The target is a DUF11 domain-containing protein from Ectobacillus.

Target sequence: MLEVVIFVRGEEVGAAWENTITVRSGQRVHVKIEVCNNGRDKVNHFSLSHMLRDNMILMPVTLDAQEGEATVLFRLIRWIIPSLQPGQCAILYFGVVVGDNKSPILTASYTYRALKQLKGPYLAKKAVFQTDGM

Starting minibinder sequence: MRRREEEKRREIRRIAKEMYRELRRRESGGDGGEMARRAVEKIESLDDYDEEEKEEVFALFLTLILDAGDVSLVLRFMKKYFRILD

Predicted structure:
Amino acid sequence: MLEVVIFVRGEEVGAAWENTITVRSGQRVHVKIEVCNNGRDKVNHFSLSHMLRDNMILMPVTLDAQEGEATVLFRLIRWIIPSLQPGQCAILYFGVVVGDNKSPILTASYTYRALKQLKGPYLAKKAVFQTDGM
Amino acid sequence: MRRREEEKRREIRRIAKEMYRELRRRESGGDGGEMARRAVEKIESLDDYDEEEKEEVFALFLTLILDAGDVSLVLRFMKKYFRILD
């Protein structure tokens, strides 16, 4: 079973990765998307996509995939991992600048192959952006 | 509450897959702008879903298109739905 989770973090020293963050306009937020193959079968061709909202600006130099390859086309982030062994995890990191926050969630969707069968599409476990004072 | 959330997740996936199957039945040189418009209209017709849930339907639908390798349709969606310039 593949588990995909989105974590977010602010820039303060000692900030922890959480599934929720309180943000203000202009705040920089670090994101990681973690995929773990918790099953017994090898996973092939893991493909994840995330479309950034128009109020979020990717910091392009922050895009960093531990495994596979991450690319950007406009607001579309795509992460492809050719294979994940049982018990293997991988992380995609990127940073965003959050503008006028009108969307309360950050989510991603993915597919993969296991036992030569296409699985998905599924949604990652989301992260939630909260506004202070609203 | 747990049961309603699980049912909604299954329904969201079902809707996205059905949108994709409908796209494939009609696709054979069709106008990508029209297909994007129809998909947006279908998502907006989901009376029992909030904006977050509608975005989830759209995200799942988009992933199916990308998995099929139809990048040009994705770009047309970006131009129509996400206000991304050409």

All structures and effects on binding described here are computed predictions, presumably reasonable but not measured.

## Candidate 1: L60Q/R83E

Binder Leu60, in helix 3, rests against target Pro121, Tyr122 and Leu123, while binder Arg83, in a loop, has no steady contact. Scoring places L60Q/R83E below the starting design, which remains the reference. No reliable pose emerges, but a polar glutamine plausibly suits this largely nonpolar patch poorly.

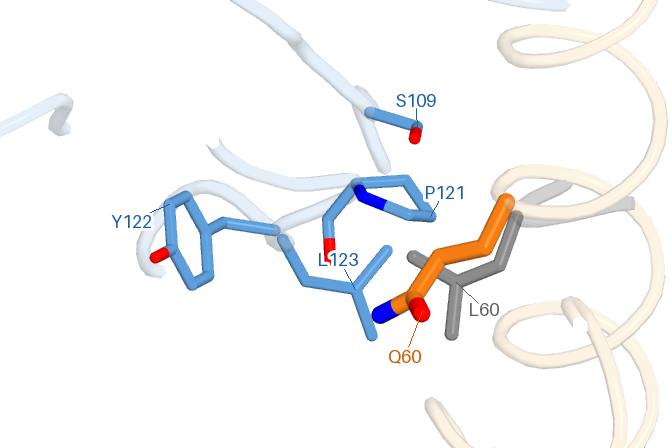
L60Q, with the old side chain in gray, the new one in orange and target Ser109, Pro121, Tyr122 and Leu123 in blue. Here and below, any dashes link polar atoms that lie close in one sampled model; the description keeps to bonds found in a majority of the models.

## Candidate 2: E56Y/M78I

Binder Glu56, in helix 3, touches target Leu123, and binder Met78, in helix 4, meets target Met51, Phe74 and Leu76. Following E56Y/M78I, predicted binding is essentially unaltered, and the reference stays. The modelled pose is uncertain, and the mutations may be neutral or may offset each other.

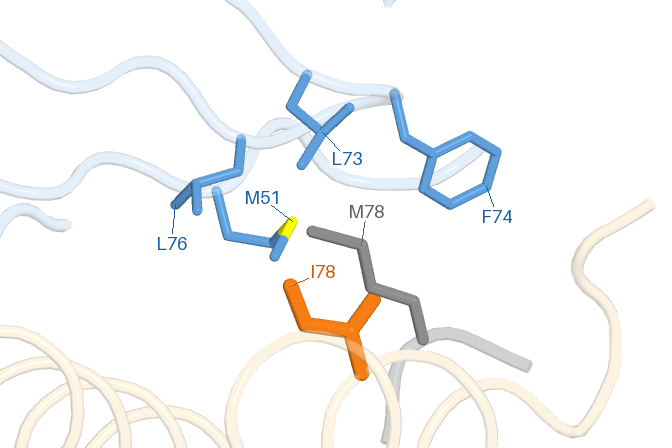
M78I with target Met51, Leu73, Phe74 and Leu76.

## Candidate 3: D67Y

Binder Asp67, in helix 3, only grazes target Thr111 and Leu118. In the D67Y variant, the binder's predicted hold is weaker than in the reference. The new contacts are unresolved; the ring may be too bulky, or the negative charge may matter.

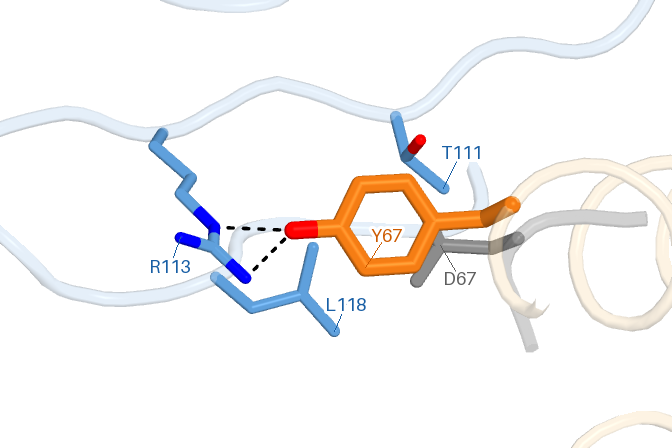
D67Y with target Thr111, Arg113 and Leu118.

## Candidate 4: T63Y

Binder Thr63, in helix 3, hydrogen-bonds to target Ser49 and Ser109 and lies against Ser109 and Tyr110. The T63Y change seems to hurt predicted binding. The binder cannot be placed reliably, but tyrosine probably holds its hydroxyl too far out to reproduce threonine's bonds to these strands.

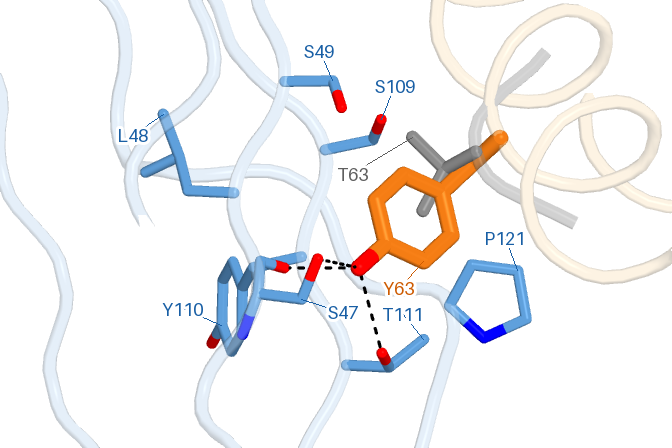
T63Y with target residues including Ser49, Ser109 and Tyr110.

## Candidate 5: D67W

Tryptophan replaces binder Asp67, which lightly touches target Thr111 and Leu118. The D67W variant is predicted to lose affinity. Its pose is unclear, though the similar result with tyrosine suggests that a small acidic residue suits this site better than a large aromatic one.

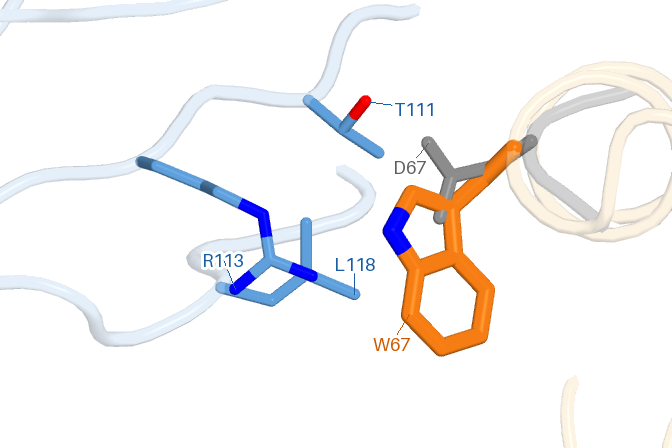
D67W with target Thr111, Arg113 and Leu118.

## Candidate 6: M78V

Valine replaces binder Met78, which contacts target Met51, Phe74 and Leu76. Computed scoring places M78V above the starting design, and it becomes the reference.

Val78 retains contact with target Met51 and Phe74. Elsewhere, binder Lys79 meets target Phe74, and binder Glu51 and Asp67 form salt bridges with target Arg53 and Arg113, respectively. A shorter nonpolar side chain may let the helices settle more favorably. The similar isoleucine brings no gain in candidate 2, but it is larger and is paired there with E56Y.

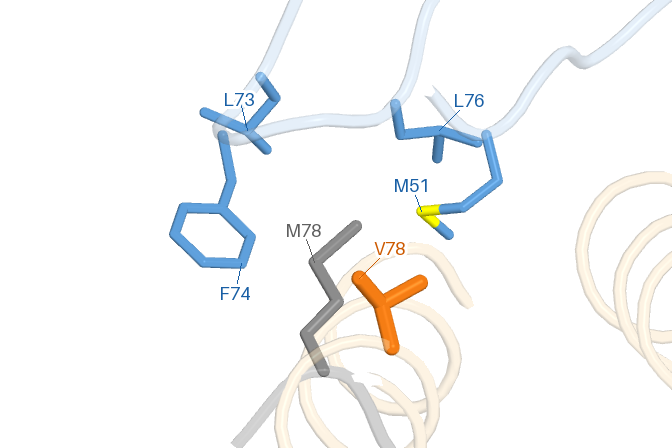
M78V with target Met51, Leu73, Phe74 and Leu76.

## Candidate 7: L60I/K79Q

Binder Leu60 covers target Pro121 through Leu123, and binder Lys79, in helix 4, leans on target Phe74. Following L60I/K79Q, predicted binding is reduced. No dependable pose is available; branching near the backbone may fit position 60 poorly, although either mutation could be responsible.

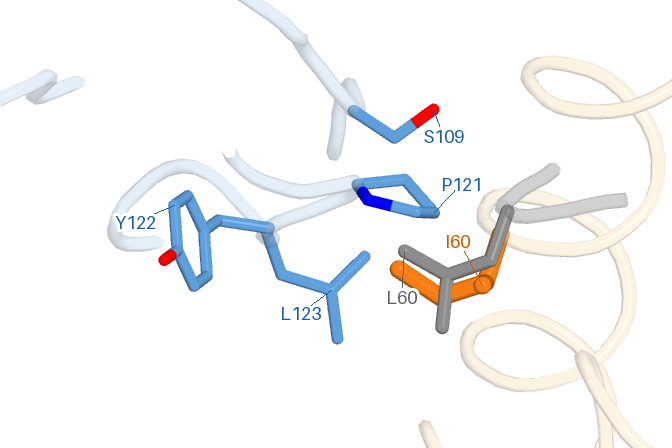
L60I with target Ser109, Pro121, Tyr122 and Leu123.

## Candidate 8: A59V

The backbone of binder Ala59, in helix 3, hydrogen-bonds to target Ser109. In the A59V variant, the modelled hold on the target is weaker. The new geometry is uncertain, but valine may crowd a point where helix and strand approach closely.

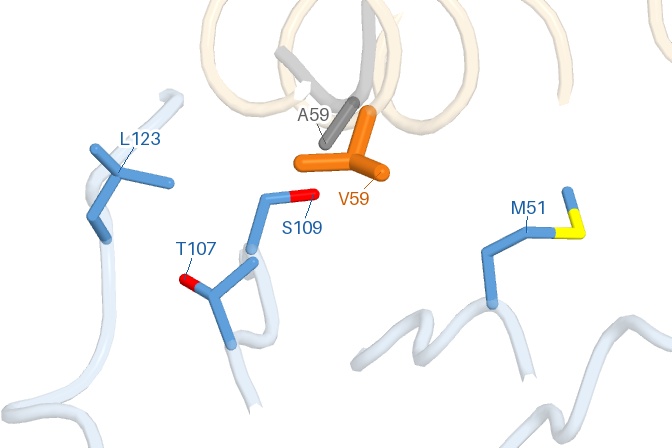
A59V with target Met51, Thr107, Ser109 and Leu123.

## Candidate 9: R21E

Binder Arg21, in helix 1, makes no persistent contact with the target. The R21E charge reversal seems to hurt binding in the prediction. It yields no trustworthy pose, and the contacts do not explain the loss.

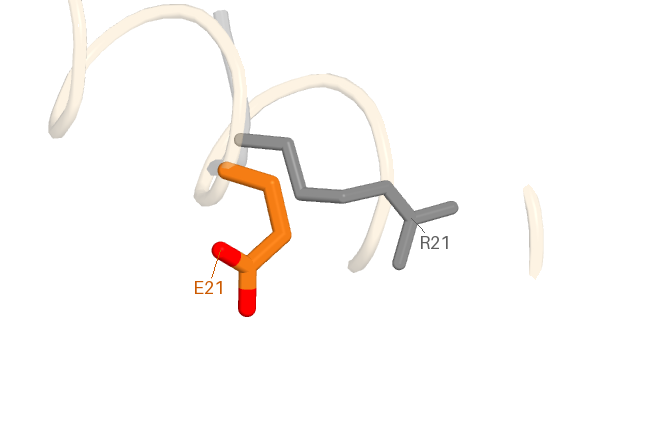
R21E, with no target residue close enough to be drawn.

## Candidate 10: A59G/L60M

Binder Ala59 bonds through its backbone to target Ser109, while its neighbor Leu60 touches target Pro121, Tyr122 and Leu123. The A59G/L60M variant gains predicted affinity, and both mutations join M78V in the reference.

Gly59 and Met60 preserve those contacts. Binder Arg13 now reaches target Pro121, and binder Val71 reaches target Leu73. Binder Glu51 loses its salt bridge, and Val78 its contact with target Met51. A minimal residue beside a flexible one may permit a closer fit, though neither mutation can be credited alone.

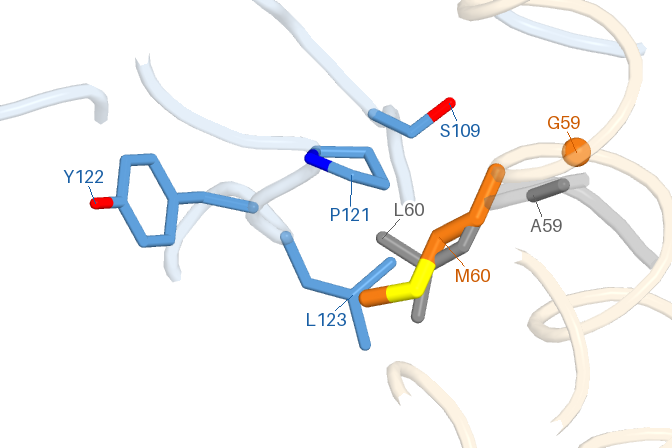
A59G/L60M with target Ser109, Pro121, Tyr122 and Leu123.

## Candidate 11: M60V

Valine replaces binder Met60, which spans target Pro121, Tyr122 and Leu123. The prediction places M60V far below the reference. Its contacts cannot be assigned, but valine is probably too short to cover this loop, and it branches near the backbone like the isoleucine of candidate 7.

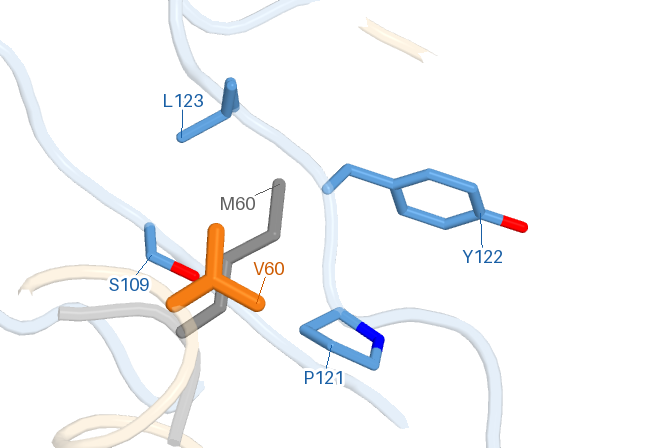
M60V with target Ser109, Pro121, Tyr122 and Leu123.

## Candidate 12: L75K

Binder Leu75, in helix 4, sits against target Leu73. Following L75K, computed binding is about the same, and the mutation is not carried forward. Lys75 touches target Leu73 and Phe74, suggesting that its hydrocarbon stem can stand in for leucine.

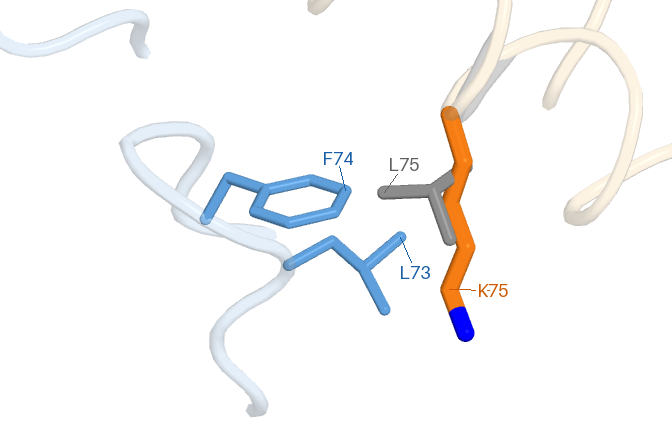
L75K with target Leu73 and Phe74.

## Candidate 13: K79M

Binder Lys79 lies against target Phe74. In the K79M variant, the expected hold is essentially unchanged, so the reference keeps lysine. Met79 makes the same contact, which apparently depends on a long side chain more than on charge.

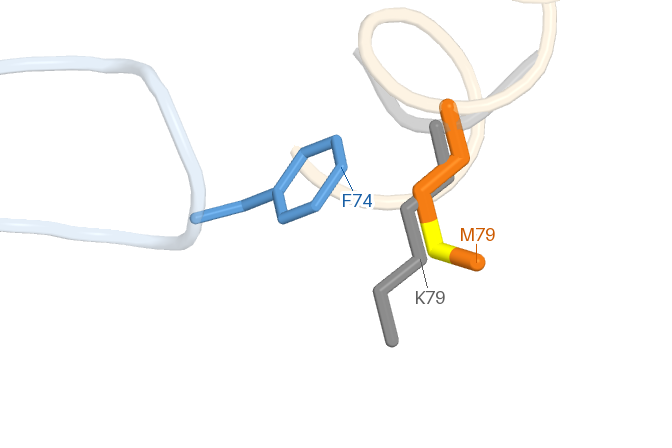
K79M with target Phe74.

## Candidate 14: F58M

Binder Phe58, in helix 3, contacts target Met51. The F58M change seems to hurt predicted binding severely. Met58 has no steady target contact, and binder Val71 leaves target Leu73, although binder Lys17 gains a hydrogen bond to the backbone of target Gly120. The broad, rigid ring likely provides packing that a flexible chain cannot.

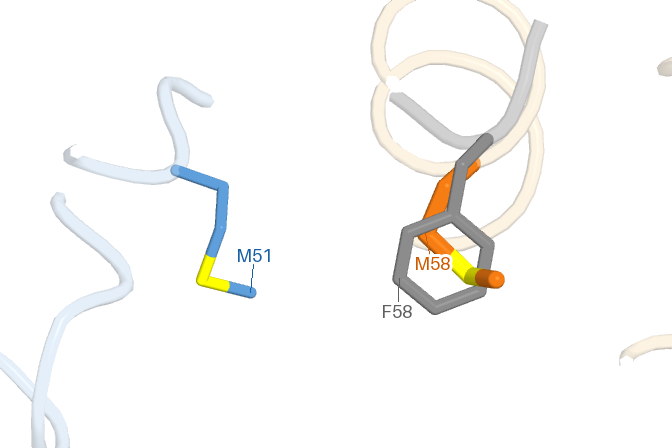
F58M with target Met51.

## Candidate 15: L66G

Binder Leu66, in helix 3, rests on target Arg78 and also hydrogen-bonds to it through the binder backbone. The L66G variant is predicted to lose much affinity. No pose is well defined, but glycine removes the side-chain packing and may also loosen the helix.

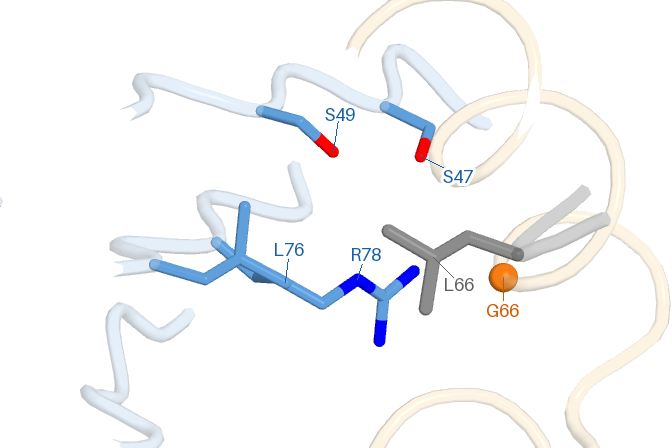
L66G with target Ser47, Ser49, Leu76 and Arg78.

## Candidate 16: E55F

Binder Glu55, in helix 3, lies against target Arg53 and forms a salt bridge with it. Computed scoring places E55F above the reference, and the mutation is carried forward.

Phe55 contacts target Met51 and Arg53, while binder Leu62 and Phe82 gain contacts with target Leu76 and Asp54, respectively. A ring can pack well against both methionine and arginine, which may outweigh the lost salt bridge.

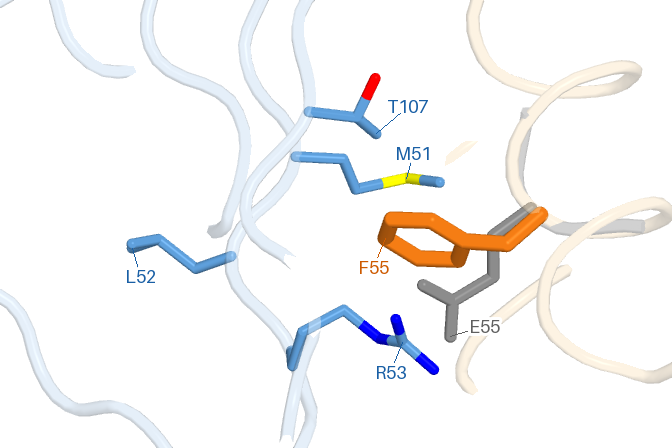
E55F with target Met51, Leu52, Arg53 and Thr107.

## Candidate 17: K79I/F82L

In binder helix 4, Lys79 touches target Phe74, and Phe82 touches target Met51, Asp54, Phe74 and Arg75. Following K79I/F82L, predicted binding is sharply reduced.

Ile79 has no steady contact, and Leu82 retains only target Arg75. Binder Ile84 also leaves target Phe74, binder Asp67 loses a hydrogen bond to target Thr111, and binder Asp86 approaches the like-charged target Asp54. Although binder Val78 regains target Met51, the reduced coverage of Phe74 is a likely cause. The two mutations' shares cannot be separated.

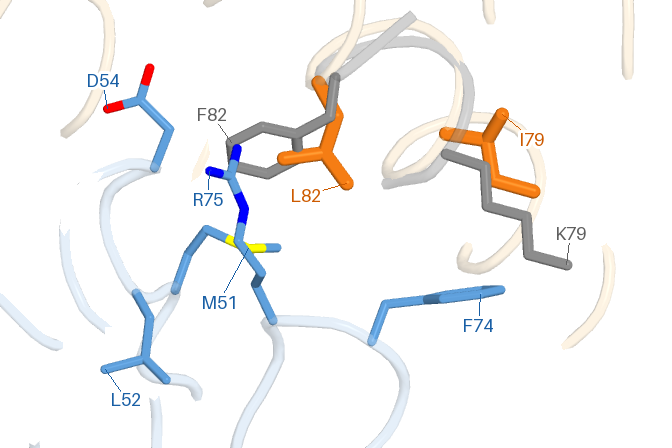
K79I/F82L with target Met51, Leu52, Asp54, Phe74 and Arg75.

## Candidate 18: R9E

Binder Arg9, in helix 1, only brushes target Leu123. In the R9E variant, the predicted hold is stronger, and this design becomes the reference. Glu9 rests against Leu123 and hydrogen-bonds to its backbone, plausibly because a carboxylate can accept a bond from a backbone NH, which arginine's side chain cannot.

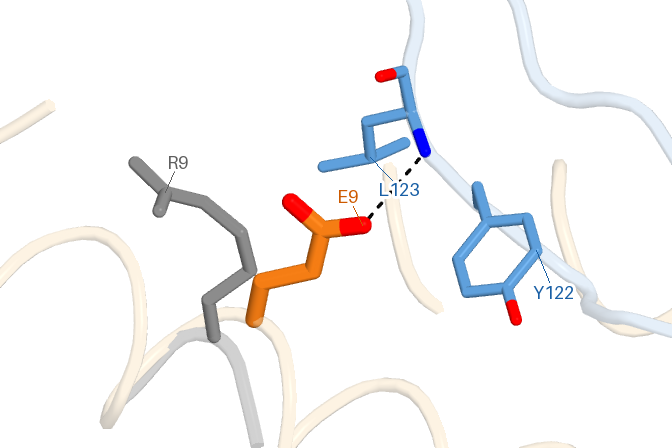
R9E with target Tyr122 and Leu123.

## Candidate 19: L66F/V74Y

Binder Leu66 contacts target Arg78, and binder Val74, in helix 4, makes marginal contact with target Leu73 and Leu76. The L66F/V74Y change seems to hurt modelled binding greatly, and the reference stands.

Phe66 still meets Arg78, but Tyr74 has no steady partner. Binder Leu62, Asp67 and Val71 lose their interactions with target Leu76, Thr111 and Leu73, respectively, while binder Asp86 gains a salt bridge with target Arg75. The bulk of either ring may displace the neighboring contacts.

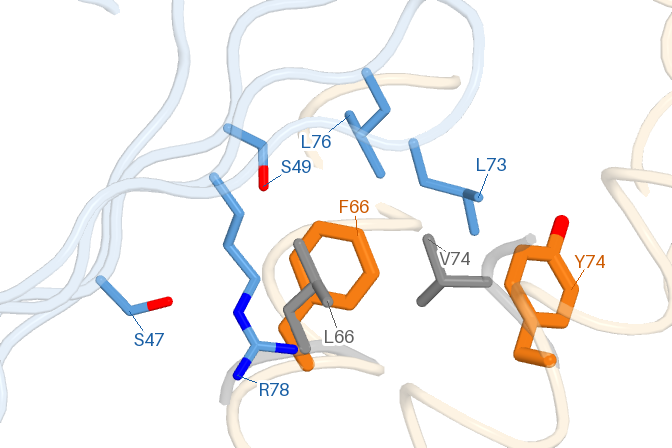
L66F/V74Y with target Ser47, Ser49, Leu73, Leu76 and Arg78.

## Final design

The best design, candidate 18, carries R9E/E55F/A59G/L60M/M78V. It is predicted to bind far better than the starting design, and its interface is modelled with confidence.

Final sequence: MRRREEEKEREIRRIAKEMYRELRRRESGGDGGEMARRAVEKIESLDDYDEEEKFEVFGMFLTLILDAGDVSLVLRFVKKYFRILD

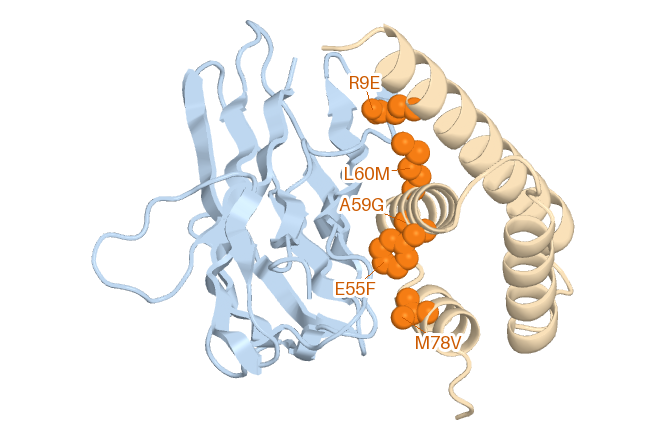
The final complex, with the target in pale blue, the binder in pale orange and side chains that differ from the start as orange spheres.

## What the predictions favor

Binder helices 3 and 4 carry most of the interface. Around target Met51, the predictions favor aromatic rings at binder positions 55 and 58, and probably at 82, which also covers target Phe74. Nearby, position 78 prefers compact valine to methionine, while position 75 accepts leucine or lysine and position 79 lysine or methionine.

The target's Pro121 to Leu123 loop favors a long nonpolar side chain at binder position 60, best as methionine paired with Gly59, and a glutamate at position 9 to bond to its backbone. Along the target's strands, the predictions favor keeping three binder residues: Thr63 for hydrogen bonds to target Ser49 and Ser109, Leu66 against target Arg78, and Asp67 for target Thr111 and Arg113.

Binder substitutions to avoid are valine at 59 or 60, methionine at 58, large aromatics at 63 or 67, glycine at 66 and, for unclear reasons, glutamate at 21. L60Q/R83E, L60I/K79Q, K79I/F82L and L66F/V74Y are also predicted to weaken binding, though that evidence applies only to the pairs.